User: How does this 69-residue minibinder sit on its target, a Ras-related Rab protein from Anura?

Starting design: GEEEEERRAEEEYYRDLLFSLQVWLQILIDALRNDPDLTPEERATARMLVGRTRVNMVEARRRIREAQQ

Target: MSSPKREFLFKVLIVGDLGVGKTSIIQRYVHNIYSHCYRATIGVDFALKILNWDKDTVVRLQLWDIAGQERFGHMPRLYYREAAGAFVVCDLGRTVTLQSVERWKDDLDSKVILKNGKPIPIFLLGNKSDLPPYGTRIQNVEGLGRELEFTDCYMTSAKDNVNIDKAMLCLIKEMIANLEDNEPTMDPNIVKPSHRNIHYTKGCSQCC

In silico complex, binder last:
Amino acid sequence: MSSPKREFLFKVLIVGDLGVGKTSIIQRYVHNIYSHCYRATIGVDFALKILNWDKDTVVRLQLWDIAGQERFGHMPRLYYREAAGAFVVCDLGRTVTLQSVERWKDDLDSKVILKNGKPIPIFLLGNKSDLPPYGTRIQNVEGLGRELEFTDCYMTSAKDNVNIDKAMLCLIKEMIANLEDNEPTMDPNIVKPSHRNIHYTKGCSQCC
Amino acid sequence: GEEEEERRAEEEYYRDLLFSLQVWLQILIDALRNDPDLTPEERATARMLVGRTRVNMVEARRRIREAQQ
């Protein structure tokens, strides 16, 4: 008999100004894997994606796109609790959303700290790359990603399905690596309802 | 068959969703009980979210029952 499957539950925050395409990225990603895995939400603040990561591993992603986050440029600290990773999204076609990237990064950095004191992986997404090329803006977004110490940066398109799967794959790899540093039985935040016994395993590595 | 496999996948999805909601509920309740730094506004938000989460859990349980037939 093989070893029991590993099961991960990751909370991923998706933040950015109104209209940058956060919901479109989530819908593109969730709709494209096993149609029966897509579920109309029942009024929850997250979309759930279930991945057969490998033959011994299941990954359950909660993709949190909080309605109303944009009104204040900040989210209540409660929504950030226990986040394992994040995307900051800007719209390549709207400069004001690029100007907001630092504010969103600072908000995450101030409110999301792993229990071991390590930062979560945070990726920068320059979305709507299917619109006319904005070479200088792409370079500016990439420079911002380096200057603000994002874990990685991708130019994405929900319309053309560009780099969304790759960004998710790389973030998942980083979140798994972070968990592989933790002892699974010693993490008090792993709450296991009766049917799964899900453990977090954390490690640190650069991926993608 | 294929219909039975789809029913089992739907049940599993809503069981996973219910588990996710239970974890969120526990985080919210723990914050209300044990976080001395919650502002009155954050506390009010947490109470609202507890209520909303419980409603969503009732619906998730209903979906599980429907998938079991």

Advisor: Two binder helices cover a nonpolar surface that includes target Ile42, Phe46, Trp64 and Leu78, while acidic binder residues pair with target Arg60, Arg77 and Arg81. All structures and binding changes here are a model's predictions, not measurements.

User: Each variant is compared with the working design, the best so far. What about Glu4Gln + Asp16Ser + Gln22Glu + Asn56His? Binder Asp16 pairs with target Arg60, and Asn56 hydrogen-bonds to the target's Gly43 backbone.

Advisor: It comes out behind in the prediction. Ser16 trades the salt bridge for a hydrogen bond, and His56 loses the backbone bond. Either loss could contribute.

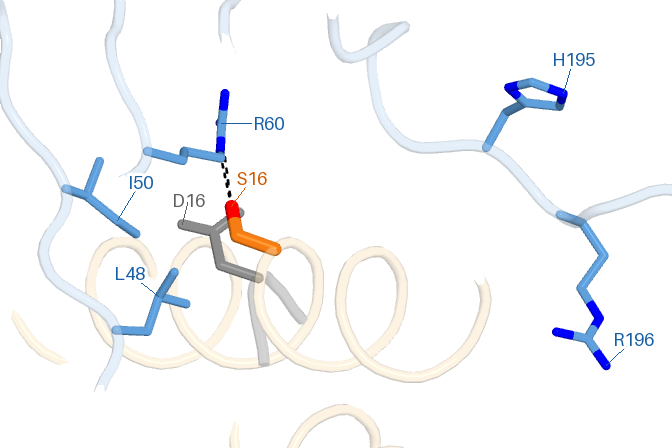
Asp16Ser near target Ile50 and Arg60, with the old side chain gray, the new one orange and target residues blue. These views use one predicted model apiece and draw its polar contacts as dashes; only those that persist from model to model count as bonds in the text.

User: And Tyr13Trp, where the tyrosine rests against target Arg39?

Advisor: It is computed to be unfavorable. Trp13 meets target Leu48 instead, and binder Ser20 loses its hydrogen bond to target Gln62, perhaps because the larger ring nudges the helix.

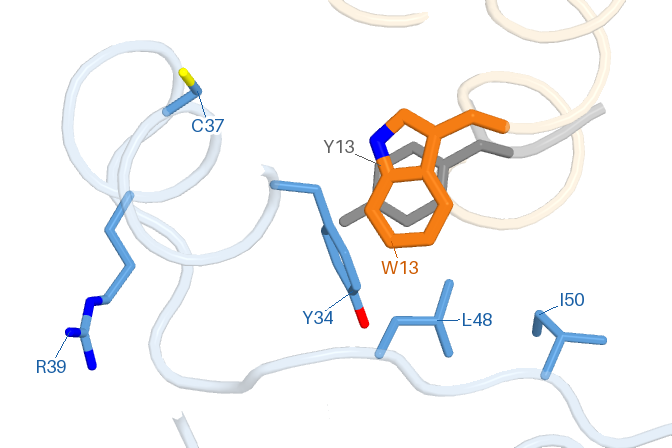
Tyr13Trp near target Arg39 and Leu48.

User: What about Glu12Tyr + Arg15Pro + Leu21Lys + Ile27Lys? Leu21 touches target Val44 and Phe46, and Ile27 touches target Arg81 and Glu82.

Advisor: The set is predicted to be harmful. The lysines pair with target Asp45 and Glu82, but the binder shifts and its Asp30 parts from target Arg81. Charge on a nonpolar patch or proline in a helix could be responsible.

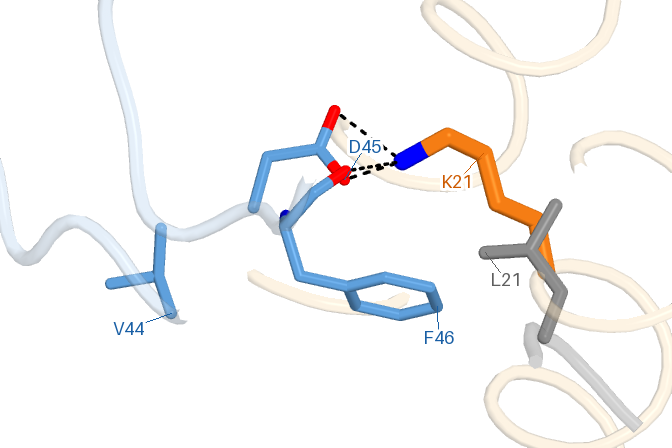
Leu21Lys near target Val44, Asp45 and Phe46.

User: And Asp37Asn, at a loop position that grazes target Arg77?

Advisor: It is predicted to be harmless, without a gain, and is not kept. Asn37 stays equally peripheral, suggesting this charge matters little.

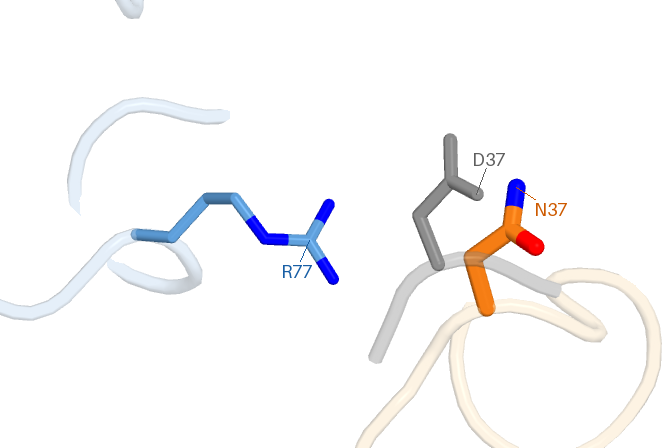
Asp37Asn beside target Arg77.

User: Binder Trp24 lies against target Trp64 and Tyr79. How does Trp24Tyr fare?

Advisor: It comes out far behind in the prediction. Tyr24 keeps only target Trp64, the binder shifts, and hydrogen bonds to target Gln62 and Tyr79 disappear. Tryptophan's broader ring probably helps seat the helix.

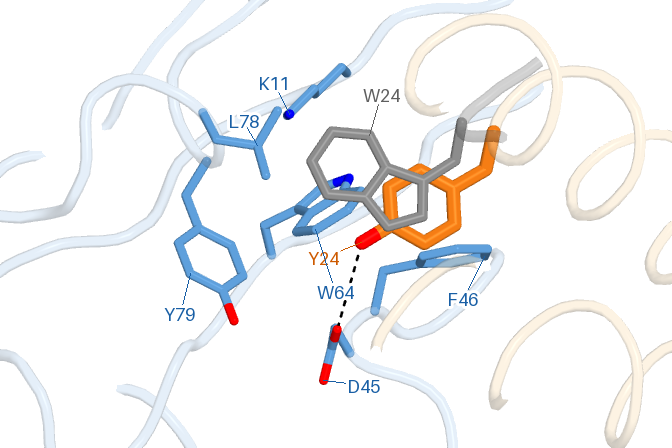
Trp24Tyr among target Phe46, Trp64 and Tyr79.

User: What of Leu38Met? This loop leucine lightly brushes target Arg77 and Leu78.

Advisor: It comes out level in the prediction and is not adopted. Methionine makes the same faint contacts, plausibly serving as a similar nonpolar filler.

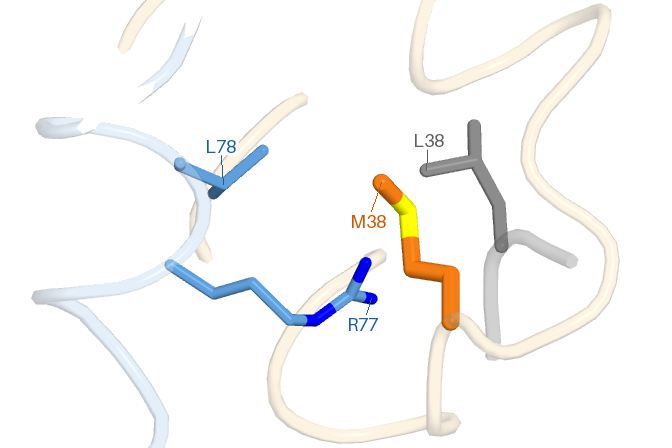
Leu38Met near target Arg77 and Leu78.

User: And Ala9Arg + Phe19Gln + Asp37Ala + Glu42Val? Ala9 touches target His36, Glu42 pairs with target Arg77, and the others make marginal contact.

Advisor: This is computed to be unfavorable. None of the new residues holds a contact, and the binder moves. The lost salt bridge may contribute, though its effect is not isolated.

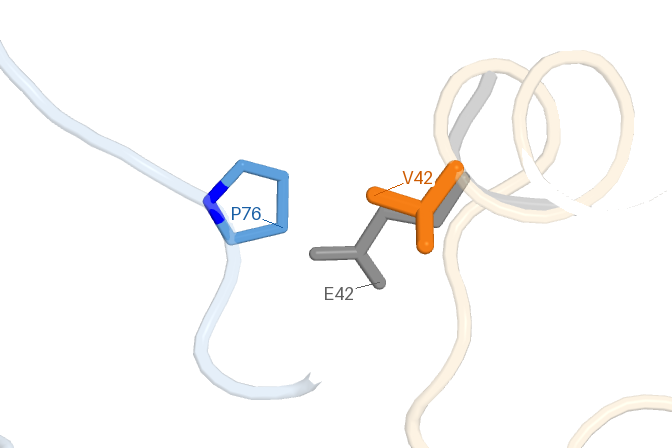
Glu42Val near target Pro76, with the old binder overlaid on the new pose.

User: What about Glu12Arg + Asp16Glu + Trp24Phe + Asn56Arg? The last three positions contact target Arg60, Trp64 and Gly43, respectively.

Advisor: It is predicted to be very harmful, and the binder cannot be placed reliably. Given Trp24Tyr, losing tryptophan is a suspect, but there are no dependable contacts to check.

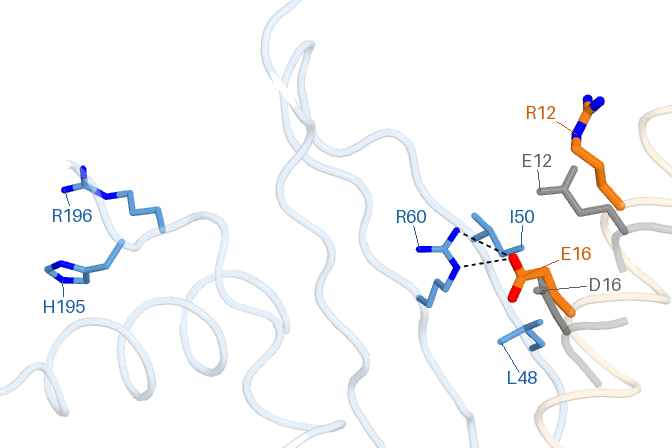
Asp16Glu and Glu12Arg with target Ile50, Arg60 and Arg196.

User: And Asp16Glu alone? The aspartate touches target Ile50 and pairs with target Arg60.

Advisor: It comes out ahead in the prediction and enters the working design. Glu16 keeps both contacts, and its extra methylene may let the charges meet more comfortably.

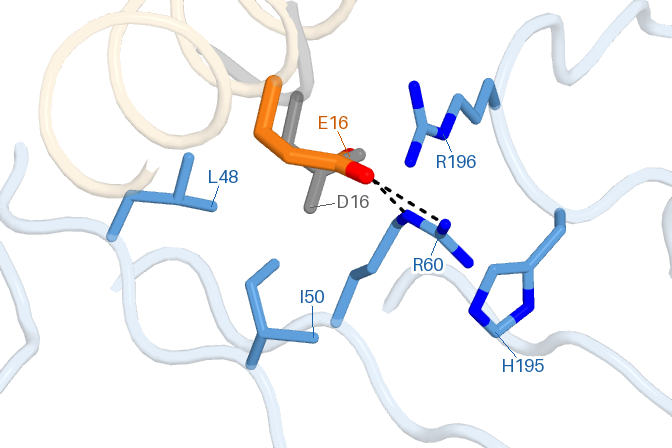
Asp16Glu near target Ile50 and Arg60.

User: How about Arg7Lys + Phe19Tyr + Gln26Arg + Thr45Leu? Phe19 now touches target Ile198, and Thr45 touches target Leu78.

Advisor: The set is computed to be favorable, and all four join the working design. Tyr19 lies against target Arg60, and Leu45 spans target Pro76 and Leu78, while Lys7 and Arg26 make no lasting contact. Fuller packing may explain the gain, but no single replacement can be credited.

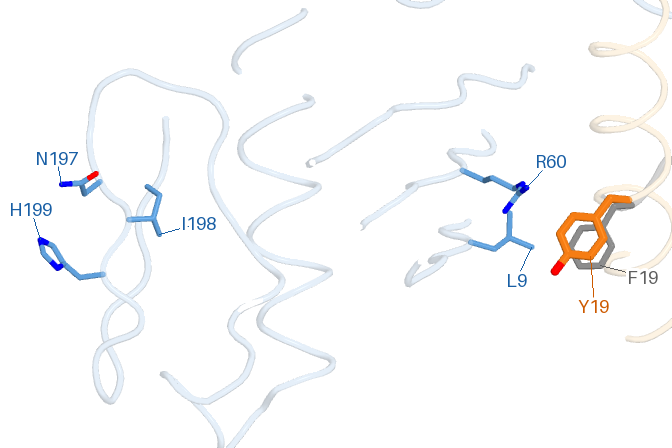
Phe19Tyr near target Leu9, Arg60 and Ile198.

User: And Asn56Glu? The asparagine touches target Ile42 and Val44 and bonds to the target's Gly43 backbone.

Advisor: It is computed to be neutral, so Asn56 stays. Glu56 bonds to the target's Val44 backbone, and binder Arg52 takes up Gly43, but packing around target Ile42 is lost. These changes may cancel.

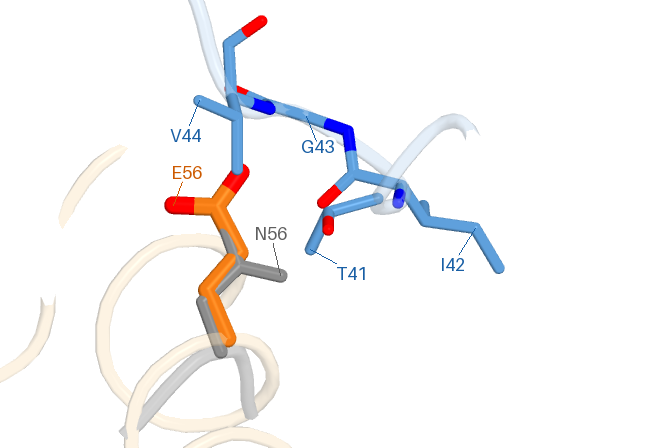
Asn56Glu near target Ile42, Gly43 and Val44, with the old binder overlaid on the new pose.

User: What about Tyr13Val + Glu42Arg + Leu45Lys + Arg63Asn? Glu42 pairs with target Arg77, and Leu45 covers target Pro76 and Leu78.

Advisor: It falls far behind in the prediction, with no trustworthy placement. Positive charges near target Arg77 could be repelled, though no contacts confirm this.

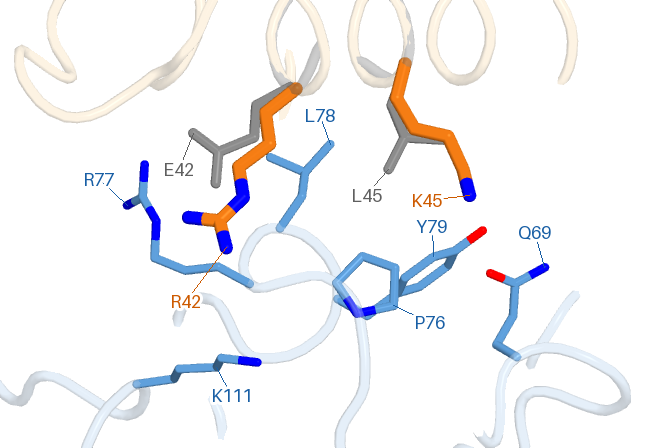
Glu42Arg and Leu45Lys near target Pro76, Arg77 and Leu78, with the variant overlaid on the earlier pose.

User: And Tyr14Thr + Val23Ser + Ala31Gly + Leu45Pro? The old residues meet target Ile42, Leu9, Arg81 and Leu78, respectively.

Advisor: It is computed to be strongly unfavorable. Contacts fade at every replaced position, and the binder shifts. Smaller side chains probably leave gaps, while glycine and proline may weaken the helices.

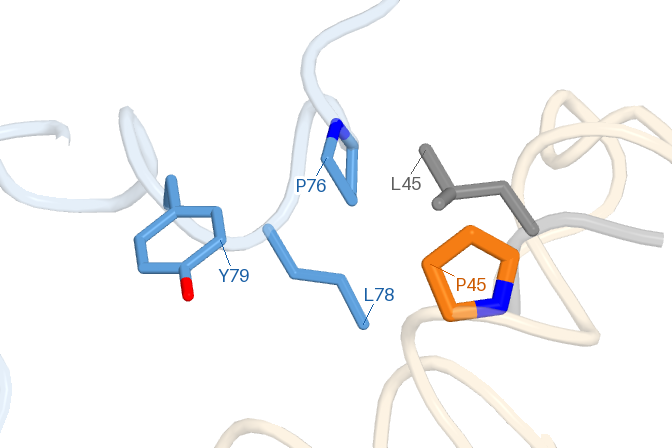
Leu45Pro near target Pro76, Leu78 and Tyr79.

User: Binder Asp35, in the loop, pairs with target Arg77 and Arg81. What does Asp35Gln do?

Advisor: It is predicted to be very harmful. Gln35 offers only a hydrogen bond to target Arg81, and some packing on target Ile42 also goes. The neighboring arginines likely need a negative partner here.

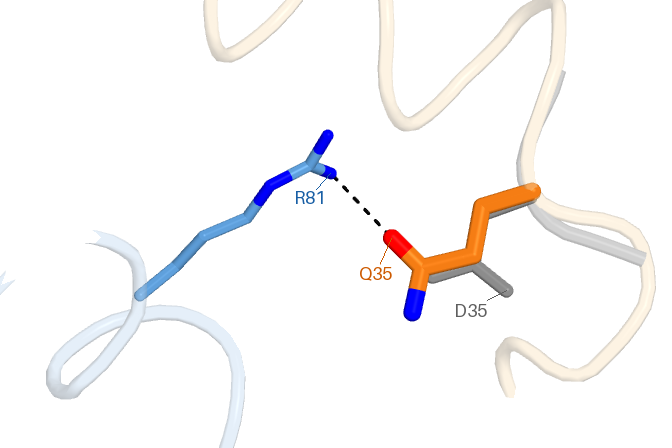
Asp35Gln beside target Arg81, with the old binder overlaid on the new pose.

User: And Leu38Asp, where the leucine only skims target Arg77?

Advisor: It comes out far behind in the prediction. Asp38 holds no target contact, and binder Tyr14 leaves target Ile42, which hardly explains so large a drop. Since methionine is tolerated, a nonpolar residue may support the binder's own loop.

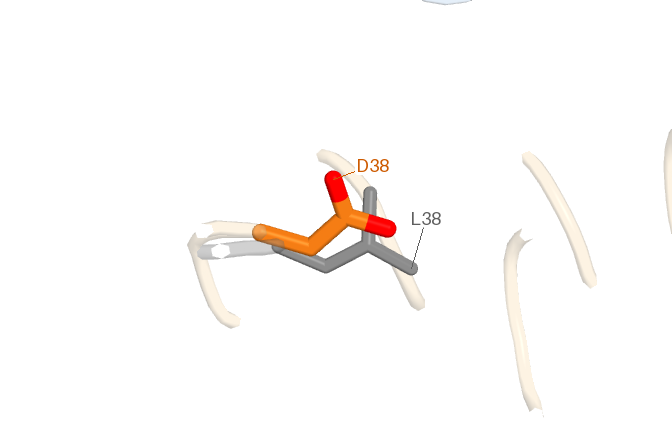
Leu38Asp, with the old binder overlaid on the new pose and no target residue near enough to draw.

User: What about Tyr19Met + Asp35Leu + Leu38Val + Glu59Ala? Tyr19 touches target Arg60, Asp35 bridges target Arg77 and Arg81, and Glu59 touches target Ile42.

Advisor: This is computed to be highly unfavorable. Met19 and Ala59 lose contact, and Leu35 merely leans on target Arg77. Removing the loop's charge is a likely contributor, as with Asp35Gln.

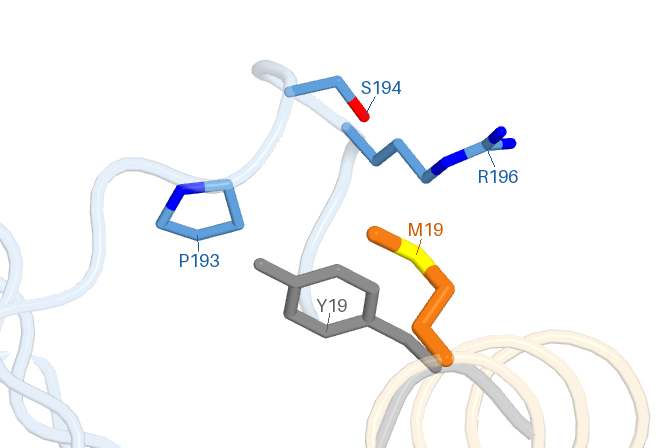
Tyr19Met near target Pro193, Ser194 and Arg196, with the old binder overlaid on the new pose.

User: Which design is best overall?

Advisor: The one carrying Arg7Lys + Asp16Glu + Phe19Tyr + Gln26Arg + Thr45Leu comes out far ahead of the start in the prediction, with a confidently modelled interface.

Final design: GEEEEEKRAEEEYYRELLYSLQVWLRILIDALRNDPDLTPEERALARMLVGRTRVNMVEARRRIREAQQ

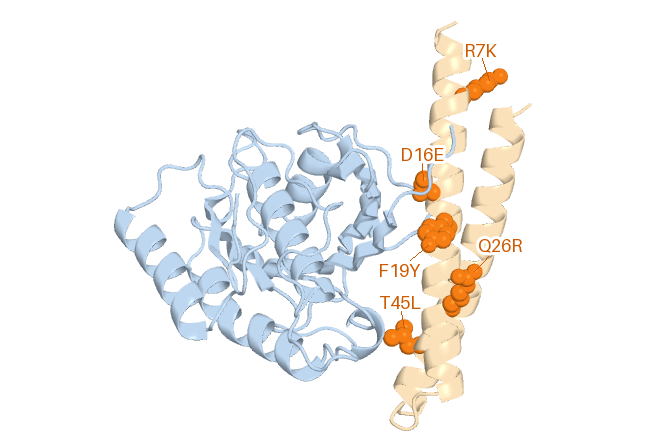
The final complex, with the target pale blue, the binder pale orange and side chains that differ from the start as orange spheres.

User: What does this target want from a binder?

Advisor: The predictions favor a nonpolar center with acidic edges. Binder Trp24 sits against target Trp64, while binder Leu17 and Leu21 cover target Phe46. Glutamate is preferred to aspartate at binder position 16, facing target Arg60, and binder Asp35 engages target Arg77 and Arg81 alongside binder Asp30 and Glu42. Binder Tyr19 and Leu45 extend the packing, though their support comes from a combined variant. Binder Ser20 and Asn56 supply hydrogen bonds, with glutamate tolerated at 56, and binder position 38 suits leucine or methionine.

The predictions argue against shrinking binder Trp24, neutralizing Asp35, or placing aspartate at 38 or tryptophan at 13. Less directly, they also disfavor proline within the helices and positive charge facing target Arg77.